The target is the crossover junction endodeoxyribonuclease RuvC from Petrotoga mobilis, with the sequence: MVILGIDPGYGRIGYGVLEKKGNMFNLIDYGVIYTSKEDELPKRLLNIDEQLRNLIETYKPDESAVEKLYFFKNVATAIQVGEARGVILLCLEKENIPIYEYTPFQIKQAVTGYGRAEKGQIQRTLKLLLKLEKTPTPDDAADALATAFCHGNFRRSFKNAGY

The starting design is an 88-residue minibinder, with the sequence: MRKVKLSDGTELDIVELIRLVNKVQIYARRPVPGGPENYYLTAVYTFIRDDNGEFVPLSAYKYEALEGDEDFEEEPIPVNFDVYDYLQ

Folding the sequences together gives this model.
Amino acid sequence: MVILGIDPGYGRIGYGVLEKKGNMFNLIDYGVIYTSKEDELPKRLLNIDEQLRNLIETYKPDESAVEKLYFFKNVATAIQVGEARGVILLCLEKENIPIYEYTPFQIKQAVTGYGRAEKGQIQRTLKLLLKLEKTPTPDDAADALATAFCHGNFRRSFKNAGY
Amino acid sequence: MRKVKLSDGTELDIVELIRLVNKVQIYARRPVPGGPENYYLTAVYTFIRDDNGEFVPLSAYKYEALEGDEDFEEEPIPVNFDVYDYLQ
Repeated sequence: MVILGIDPGYGRIGYGVLEKKGNMFNLIDYGVIYTSKEDELPKRLLNIDEQLRNLIETYKPDESAVEKLYFFKNVATAIQVGEARGVILLCLEKENIPIYEYTPFQIKQAVTGYGRAEKGQIQRTLKLLLKLEKTPTPDDAADALATAFCHGNFRRSFKNAGY
Repeated sequence: MRKVKLSDGTELDIVELIRLVNKVQIYARRPVPGGPENYYLTAVYTFIRDDNGEFVPLSAYKYEALEGDEDFEEEPIPVNFDVYDYLQ
């Protein structure tokens, strides 16, 4: 099962691609989708759609995991992130990719066992769990990878179904 | 149903046991006596495979919360069992 993890944003959108094979995770790729502030908002949203569609075509994910927005603490940019997130969800739905949502707490707890873990702890633990040579960077990509890991952590394999 | 026991003797029912090649994670909980509906005492035990191939504790925390609520304080707890007893 190939999982696409997404850390939504409007100028920077993290993505992480994991394969879950039984109880094993294999890293496929991670990175960041960038858009230019020199483009008008509709053009930036189109660029998100185009880049995400290219990722879907390249990696052919079976399922997607998207970080759930927590707006009650983030006042000024929440609208723009919400607009970008809407484009992301629409693109995934148009490609018939099931969408699963996770809160930051769920992601942190799944990776480290502590729902309020700091980013450095999450990144170091991901390195250990996935046997990476380096801590994943930048933060946006690492967050998306953690989101994909969180989904795979709870996603039941068929050999374990109904027992 | 399998259980874990806290240091004070409190028993929690395992609601999820996740085994990955490099990680084991045990979620256990019970209703809090006298508490509201869907208010649980939850413990989360996380083990990671070390360089010798052995699962060792990474973290263990407990907390009390309504199911779905995330506004609470997590308290570190000792691991007082052998994880291999659960990996039959």

The site is largely helical. At its centre, target Q109, A110, L129, F149, N153 and F154 meet the binder's third strand, which presents K23, Q25 and Y27. On one flank, binder L20 and V21 lie against target N23, M24 and F25. On the other, the binder's fifth strand reaches target T112 and Y114, and the following loop covers target F105.

None of these binders has been made or assayed, and all structures and binding effects are predictions. Each candidate derives from, and is compared with, the best design so far, called the reference.

## Candidate 1

When introduced into the starting binder, V to I at position 15 and E to K at position 16 improve predicted binding. Both lie on the second strand, where neither original residue holds a steady contact. I15 still has none, but K16 rests against target F154. Lysine's long aliphatic stem suits an aromatic surface and may explain the gain, although the mutations are not separated. Both are carried forward.

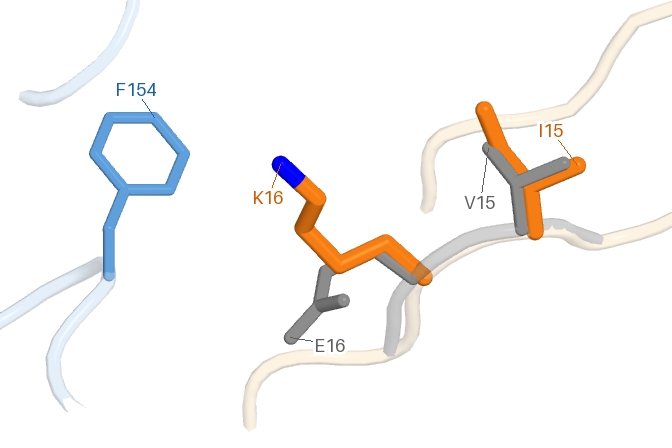
E to K at 16 and V to I at 15 with target F154, showing old side chains in gray, new ones in orange and target residues in blue. Throughout, dashed lines are the polar contacts of just the one model drawn; the discussion ignores those that don't recur across predictions.

## Candidate 2

Under R to S at position 19 and K to I at position 23, predicted affinity falls sharply. In the reference, binder R19 makes a backbone hydrogen bond with target N23, while binder K23 lies against target L129 and F149 and bonds to N153 and the A110 backbone. Isoleucine cannot supply those side-chain bonds, but the candidate cannot be placed reliably, so the cause remains uncertain. The reference stands.

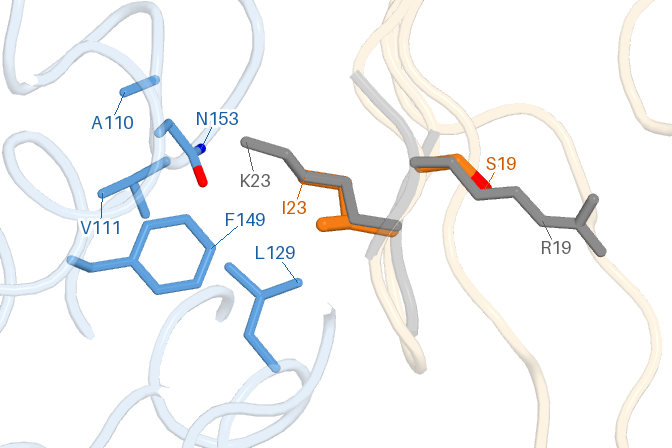
K to I at 23 and R to S at 19, with target A110, L129, F149 and N153.

## Candidate 3

K to H at position 23: predicted binding deteriorates relative to the reference. Histidine still touches target L129 and F149 but loses the hydrogen bonds to A110 and N153, and binder Q25 also releases target N153. Despite new contacts elsewhere, histidine seems to surrender lysine's polar bonds without adding enough nonpolar packing in return. It is not retained.

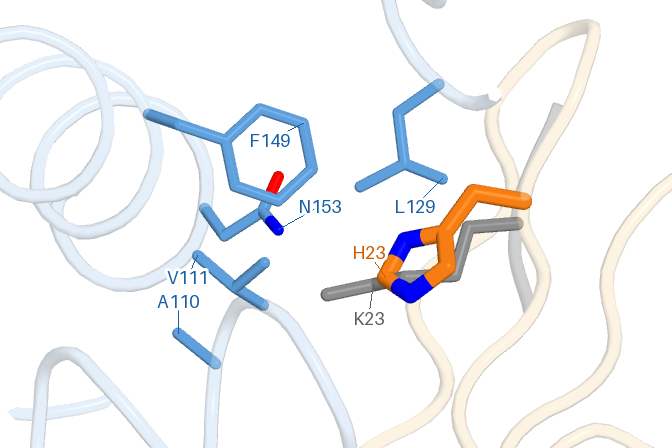
K to H at 23, with target A110, L129, F149 and N153.

## Candidate 4

Introducing F to V at position 72 improves predicted binding. Valine preserves this loop position's packing against target F105 and its backbone bond with R116. Nearby, binder D71 gains a salt bridge to target R116 and binder E74 bonds to that arginine's backbone, while binder E70 loses its bond to it. The smaller side chain may let the acidic loop settle more favorably around the positive charge. This becomes the reference.

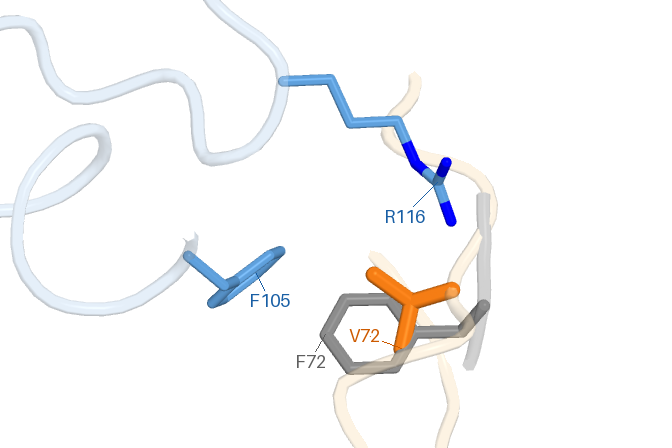
F to V at 72, with target F105 and R116.

## Candidate 5

Under V to N at position 21 and F to L at position 55, predicted affinity holds about steady. Binder N21, in a loop, adds hydrogen bonds to the backbones of target F25 and L129. However, binder N22 loses its own bond to L129, and binder K16 and I18 leave target F154, so gains and losses may cancel. Position 55, on the fifth strand, has no steady contact in either form. Neither mutation is kept.

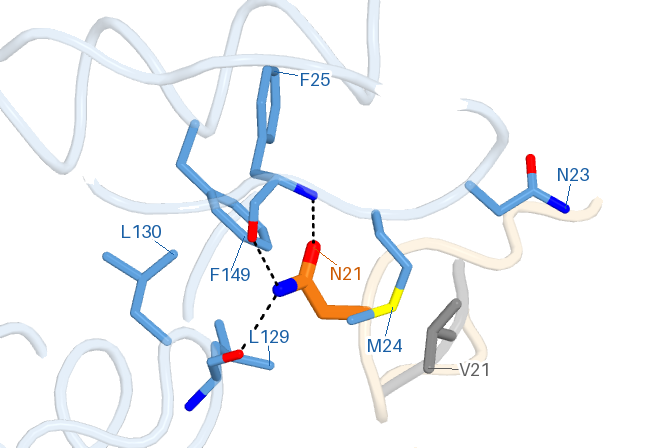
V to N at 21, with target N23, M24, F25, L129 and F149.

## Candidate 6

R to N at position 19 with V to N at position 21: modelled binding weakens. Both positions keep their backbone bonds with target N23, but binder N21 lacks valine's packing there and forms none of the extra bonds seen in candidate 5. Binder I48 also loses target L128 and L129. Reduced nonpolar contact is a plausible cause, and the reference is unchanged.

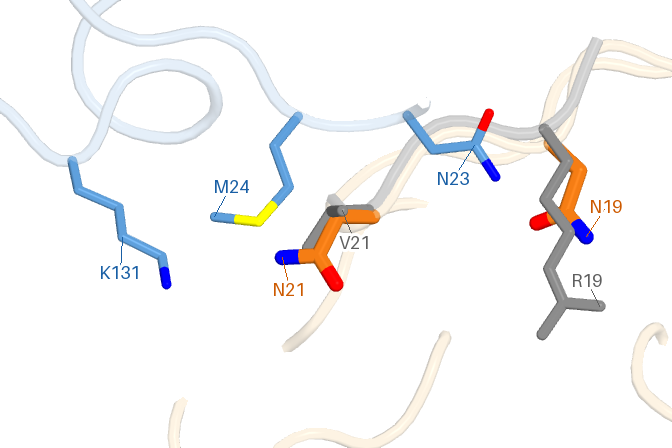
V to N at 21 and R to N at 19, with target N23, M24 and K131.

## Candidate 7

Introduced together, Y to T at position 63 and E to K at position 70 severely impair predicted binding. On the fifth strand, the short threonine loses tyrosine's hydrogen bond to target Q109. In the loop, lysine gives up glutamate's bond to target T103 and its packing against T103 and F105, merely grazing target Y70. Either loss could matter, as could a positive charge near target R116. Both mutations are discarded.

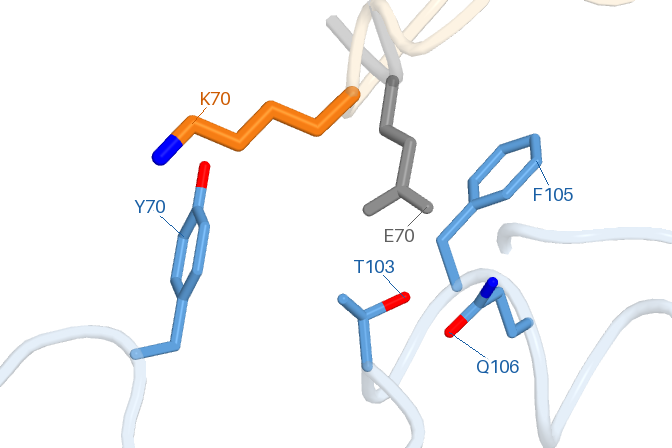
E to K at 70, with target Y70, T103, F105 and Q106.

## Candidate 8

Under N to D at position 22 and L to R at position 58, computed affinity drops steeply. Binder D22 forms a salt bridge with target K131 but cannot donate asparagine's hydrogen bond to the L129 backbone. Binder R58 trades packing against target T112 for a bond to T125. The new polar contacts may not repay the cost of taking charged groups out of water, and the pair is dropped.

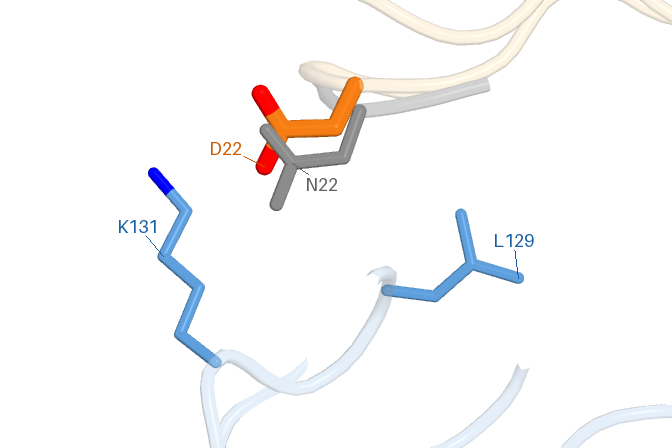
N to D at 22, with target L129 and K131.

## Candidate 9

V to E at position 72 with E to F at position 74: predicted binding deteriorates greatly, and no dependable arrangement of the complex emerges. In the reference, both loop residues touch target F105, and binder E74 also contacts target Y114 and bonds to the G115 and R116 backbones. Phenylalanine cannot reproduce those bonds, and a charge at 72 may suit the aromatic surface poorly. The reference stands.

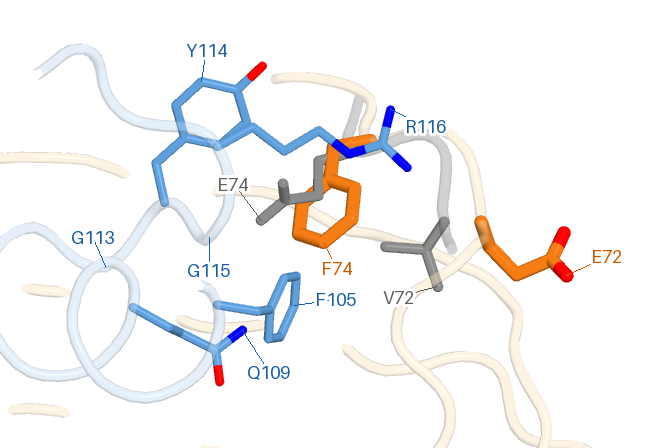
E to F at 74 and V to E at 72, with target F105, Y114, G115 and R116.

## Candidate 10

When introduced into this binder, R to N at position 19 and K to F at position 23 improve predicted binding. Binder F23 forfeits lysine's hydrogen bonds but packs against target V111 as well as L129 and F149, a hydrophobic cluster well matched to a phenyl ring. Binder Q25 switches from target N153 to the vacated A110 backbone, and binder K16 bonds to target S157 and the N153 backbone.

Binder N19 only brushes target N23, while binder N22 loses its bond to target L129 and binder L58 leaves target T112. The phenylalanine is thus the likelier contributor, though it is not tested alone. Both mutations enter the reference.

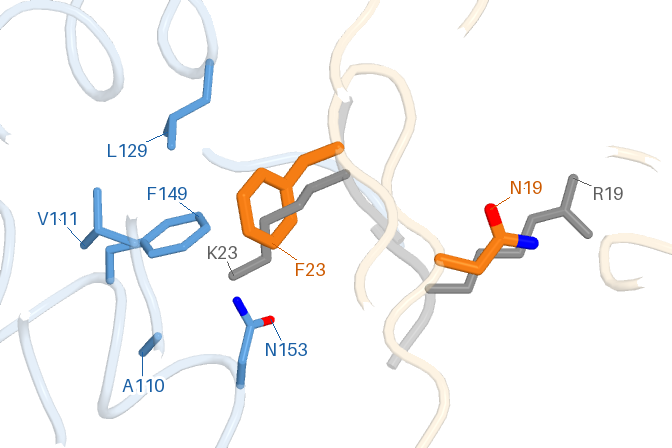
K to F at 23 and R to N at 19, with target A110, V111, L129 and F149.

## Candidate 11

Under E to S at position 67 and E to P at position 70, predicted affinity goes down. Loop position 67 exchanges contact with target K159 for packing and a hydrogen bond at G162. Binder P70 loses the bond to target T103 and scarcely reaches T103 or F105. This echoes candidate 7 and suggests that the glutamate matters, although both tests involve a second mutation. Neither change is kept.

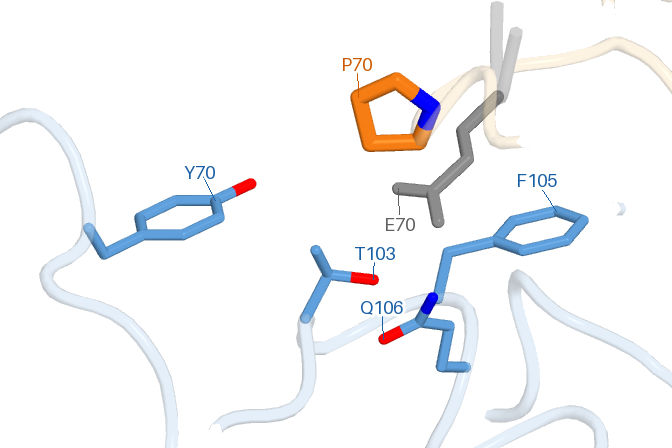
E to P at 70, with target T103 and F105.

## Candidate 12

I to Y at position 18 with E to W at position 67: modelled binding falls far below the reference. On the second strand, Y18 gains a hydrogen bond to target S157 but leaves F154, and binder K16 loses its contacts with target N153, F154 and S157. The bulky ring may displace the lysine. Binder W67 also loses target K159 and finds no steady partner. The pair is discarded.

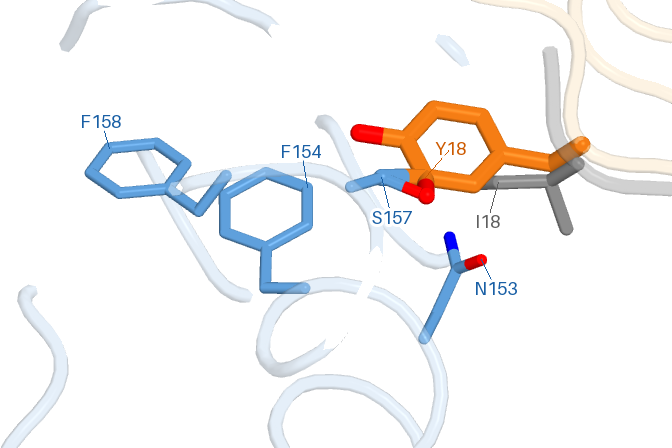
I to Y at 18, with target N153, F154 and S157.

## Candidate 13

Introducing Y to W at position 61 has essentially no effect on predicted binding. Either ring lies against target Y114, suggesting that this fifth-strand position needs no more aromatic surface than tyrosine provides. Binder E74 loses its bond to the target R116 backbone without evident net cost. The reference keeps tyrosine.

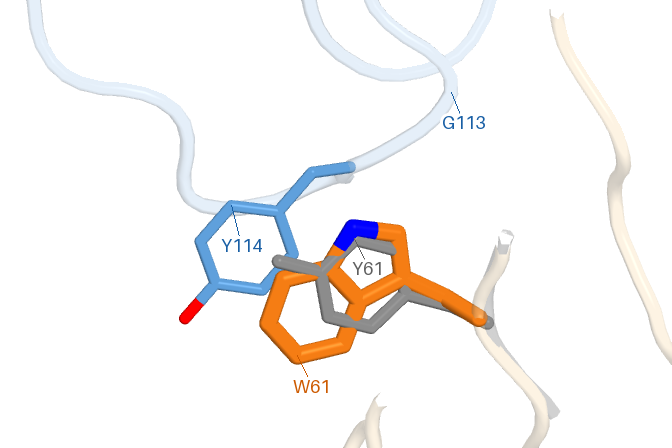
Y to W at 61, with target G113 and Y114.

## Candidate 14

Under L to I at position 20 and E to M at position 67, computed affinity stays about level. Isoleucine, similar in size and hydrophobicity to leucine, maintains the packing against target N23, F25 and F149. Methionine loses contact with target K159, which therefore appears to contribute little. Neither mutation is adopted.

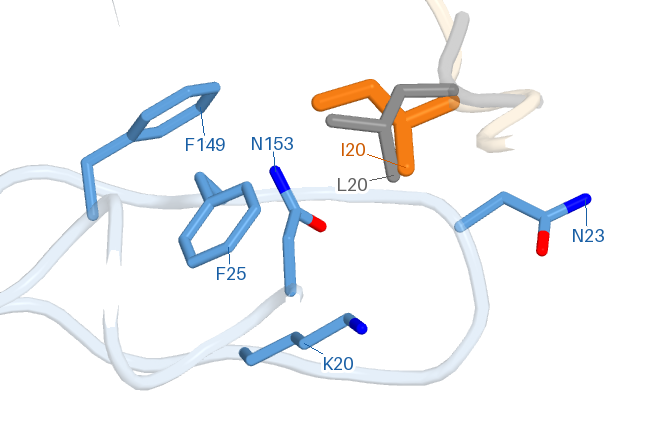
L to I at 20, with target N23, F25 and F149.

## Candidate 15

N to I at position 22 with Q to A at position 25: predicted binding worsens sharply, and the binder's placement becomes uncertain. Binder N22 has only marginal contacts in the reference, whereas Q25 bonds to the backbones of target Q109 and A110. Removing that central amide is the more obvious explanation, though isoleucine could also disturb the loop. The reference stands.

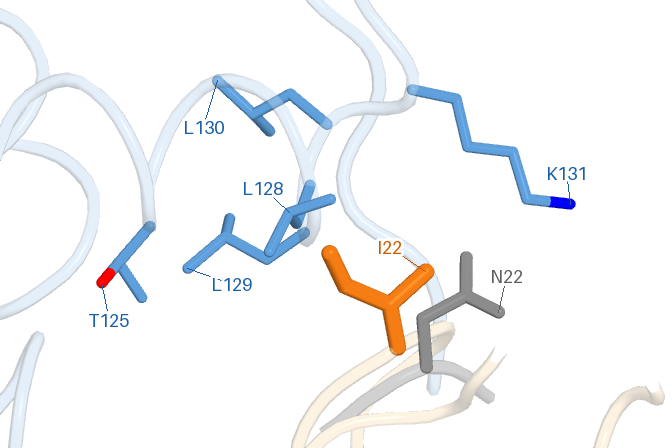
N to I at 22, overlaid on the reference pose, with target L128, L129 and K131.

## Candidate 16

Introduced together, Y to P at position 27 and S to D at position 59 greatly impair predicted binding, leaving no trustworthy model of the complex. In the reference, binder Y27 rests on target Q109 and F154, and binder S59 bonds to the target T112 backbone. Proline removes the ring and may disrupt the third strand, while aspartate replaces a small hydrogen-bond donor with a charge. Neither is retained.

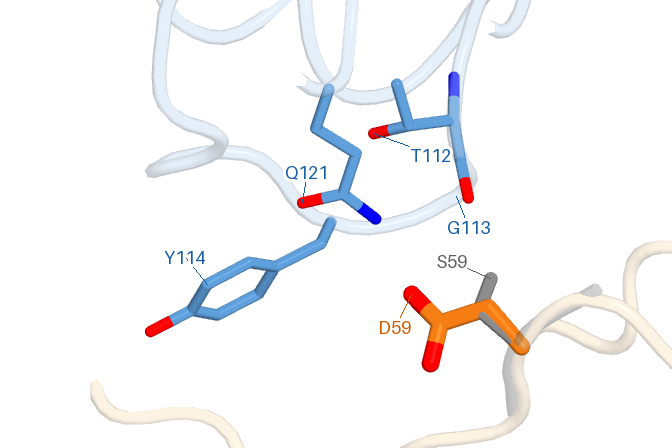
S to D at 59, overlaid on the reference pose, with target T112, G113 and Y114.

## Candidate 17

Under K to L at position 16 and Y to W at position 27, predicted affinity is about unchanged. Binder W27 preserves the contacts with target Q109 and F154. Binder L16 still touches target F154 but loses lysine's hydrogen bonds, implying that packing matters more here, unless tryptophan compensates. The reference is kept.

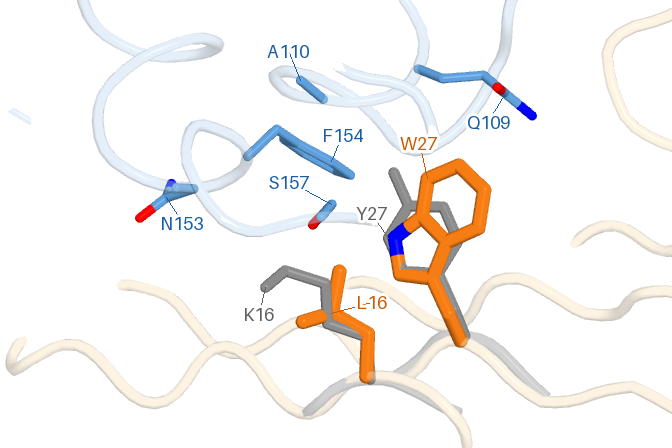
Y to W at 27 and K to L at 16, with target Q109, N153, F154 and S157.

## Candidate 18

L to Q at position 20 with F to Y at position 23: modelled binding declines. Binder Q20 bonds to target N153 but leaves F149. Binder Y23 loses target V111 and bonds to the A110 backbone, which binder Q25 releases. Both mutations bring polar groups into a hydrophobic patch, apparently a poor exchange, and neither is carried forward.

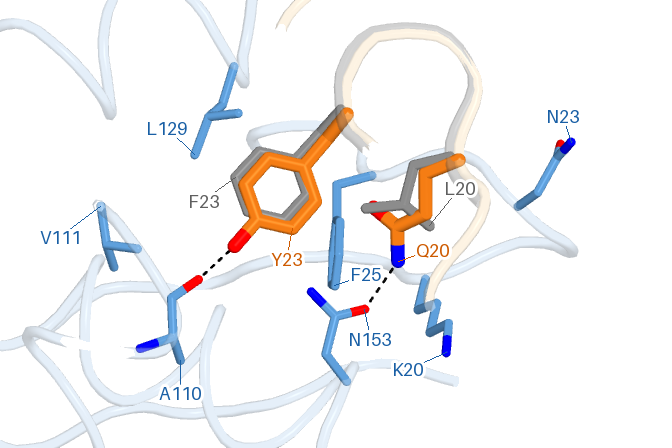
L to Q at 20 and F to Y at 23, with target F25, A110, V111, L129 and N153.

## The resulting design

The best design is candidate 10, whose predicted binding far exceeds that of the start: MRKVKLSDGTELDIIKLINLVNFVQIYARRPVPGGPENYYLTAVYTFIRDDNGEFVPLSAYKYEALEGDEDVEEEPIPVNFDVYDYLQ

It carries V to I at position 15, E to K at 16, R to N at 19, K to F at 23 and F to V at 72.

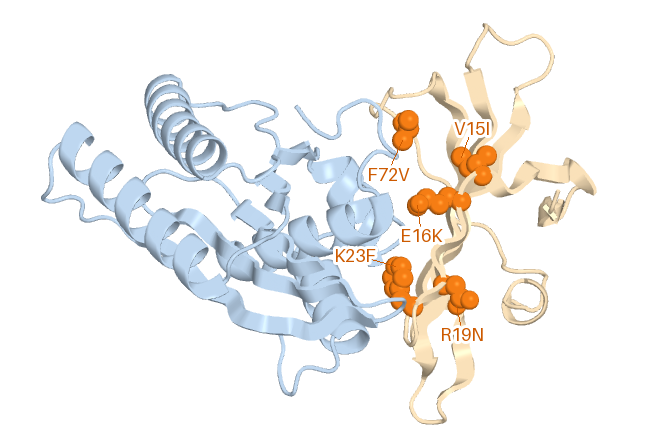
The final complex, with the target in pale blue, the binder in pale orange and side chains that differ from the start as orange spheres.

The predictions favor a hydrophobic centre, with phenylalanine at binder position 23 against target V111, L129 and F149, and leucine or isoleucine at 20 against target F25 and F149. Beside it, binder Q25 supplies hydrogen bonds to the target backbone. Target F154 is well covered by lysine or leucine at binder position 16, isoleucine at 18 and an aromatic residue at 27.

On the flank, the favored binder keeps the hydrogen-bonding S59 and Y63 and an aromatic ring at 61. Its loop is acidic, with E70 and E74 around a compact valine at 72, complementing target F105 and R116.

The predictions disfavor histidine at binder position 23 and, on the less direct evidence of paired mutations, added polarity at 20 and 23, bulk at 18, proline at 27, new charges at 22, 58 or 59, and removal of the hydrogen-bonding side chains at 25, 63, 70 and 74. A new hydrogen bond or salt bridge is generally not expected to strengthen binding here when it displaces good existing packing.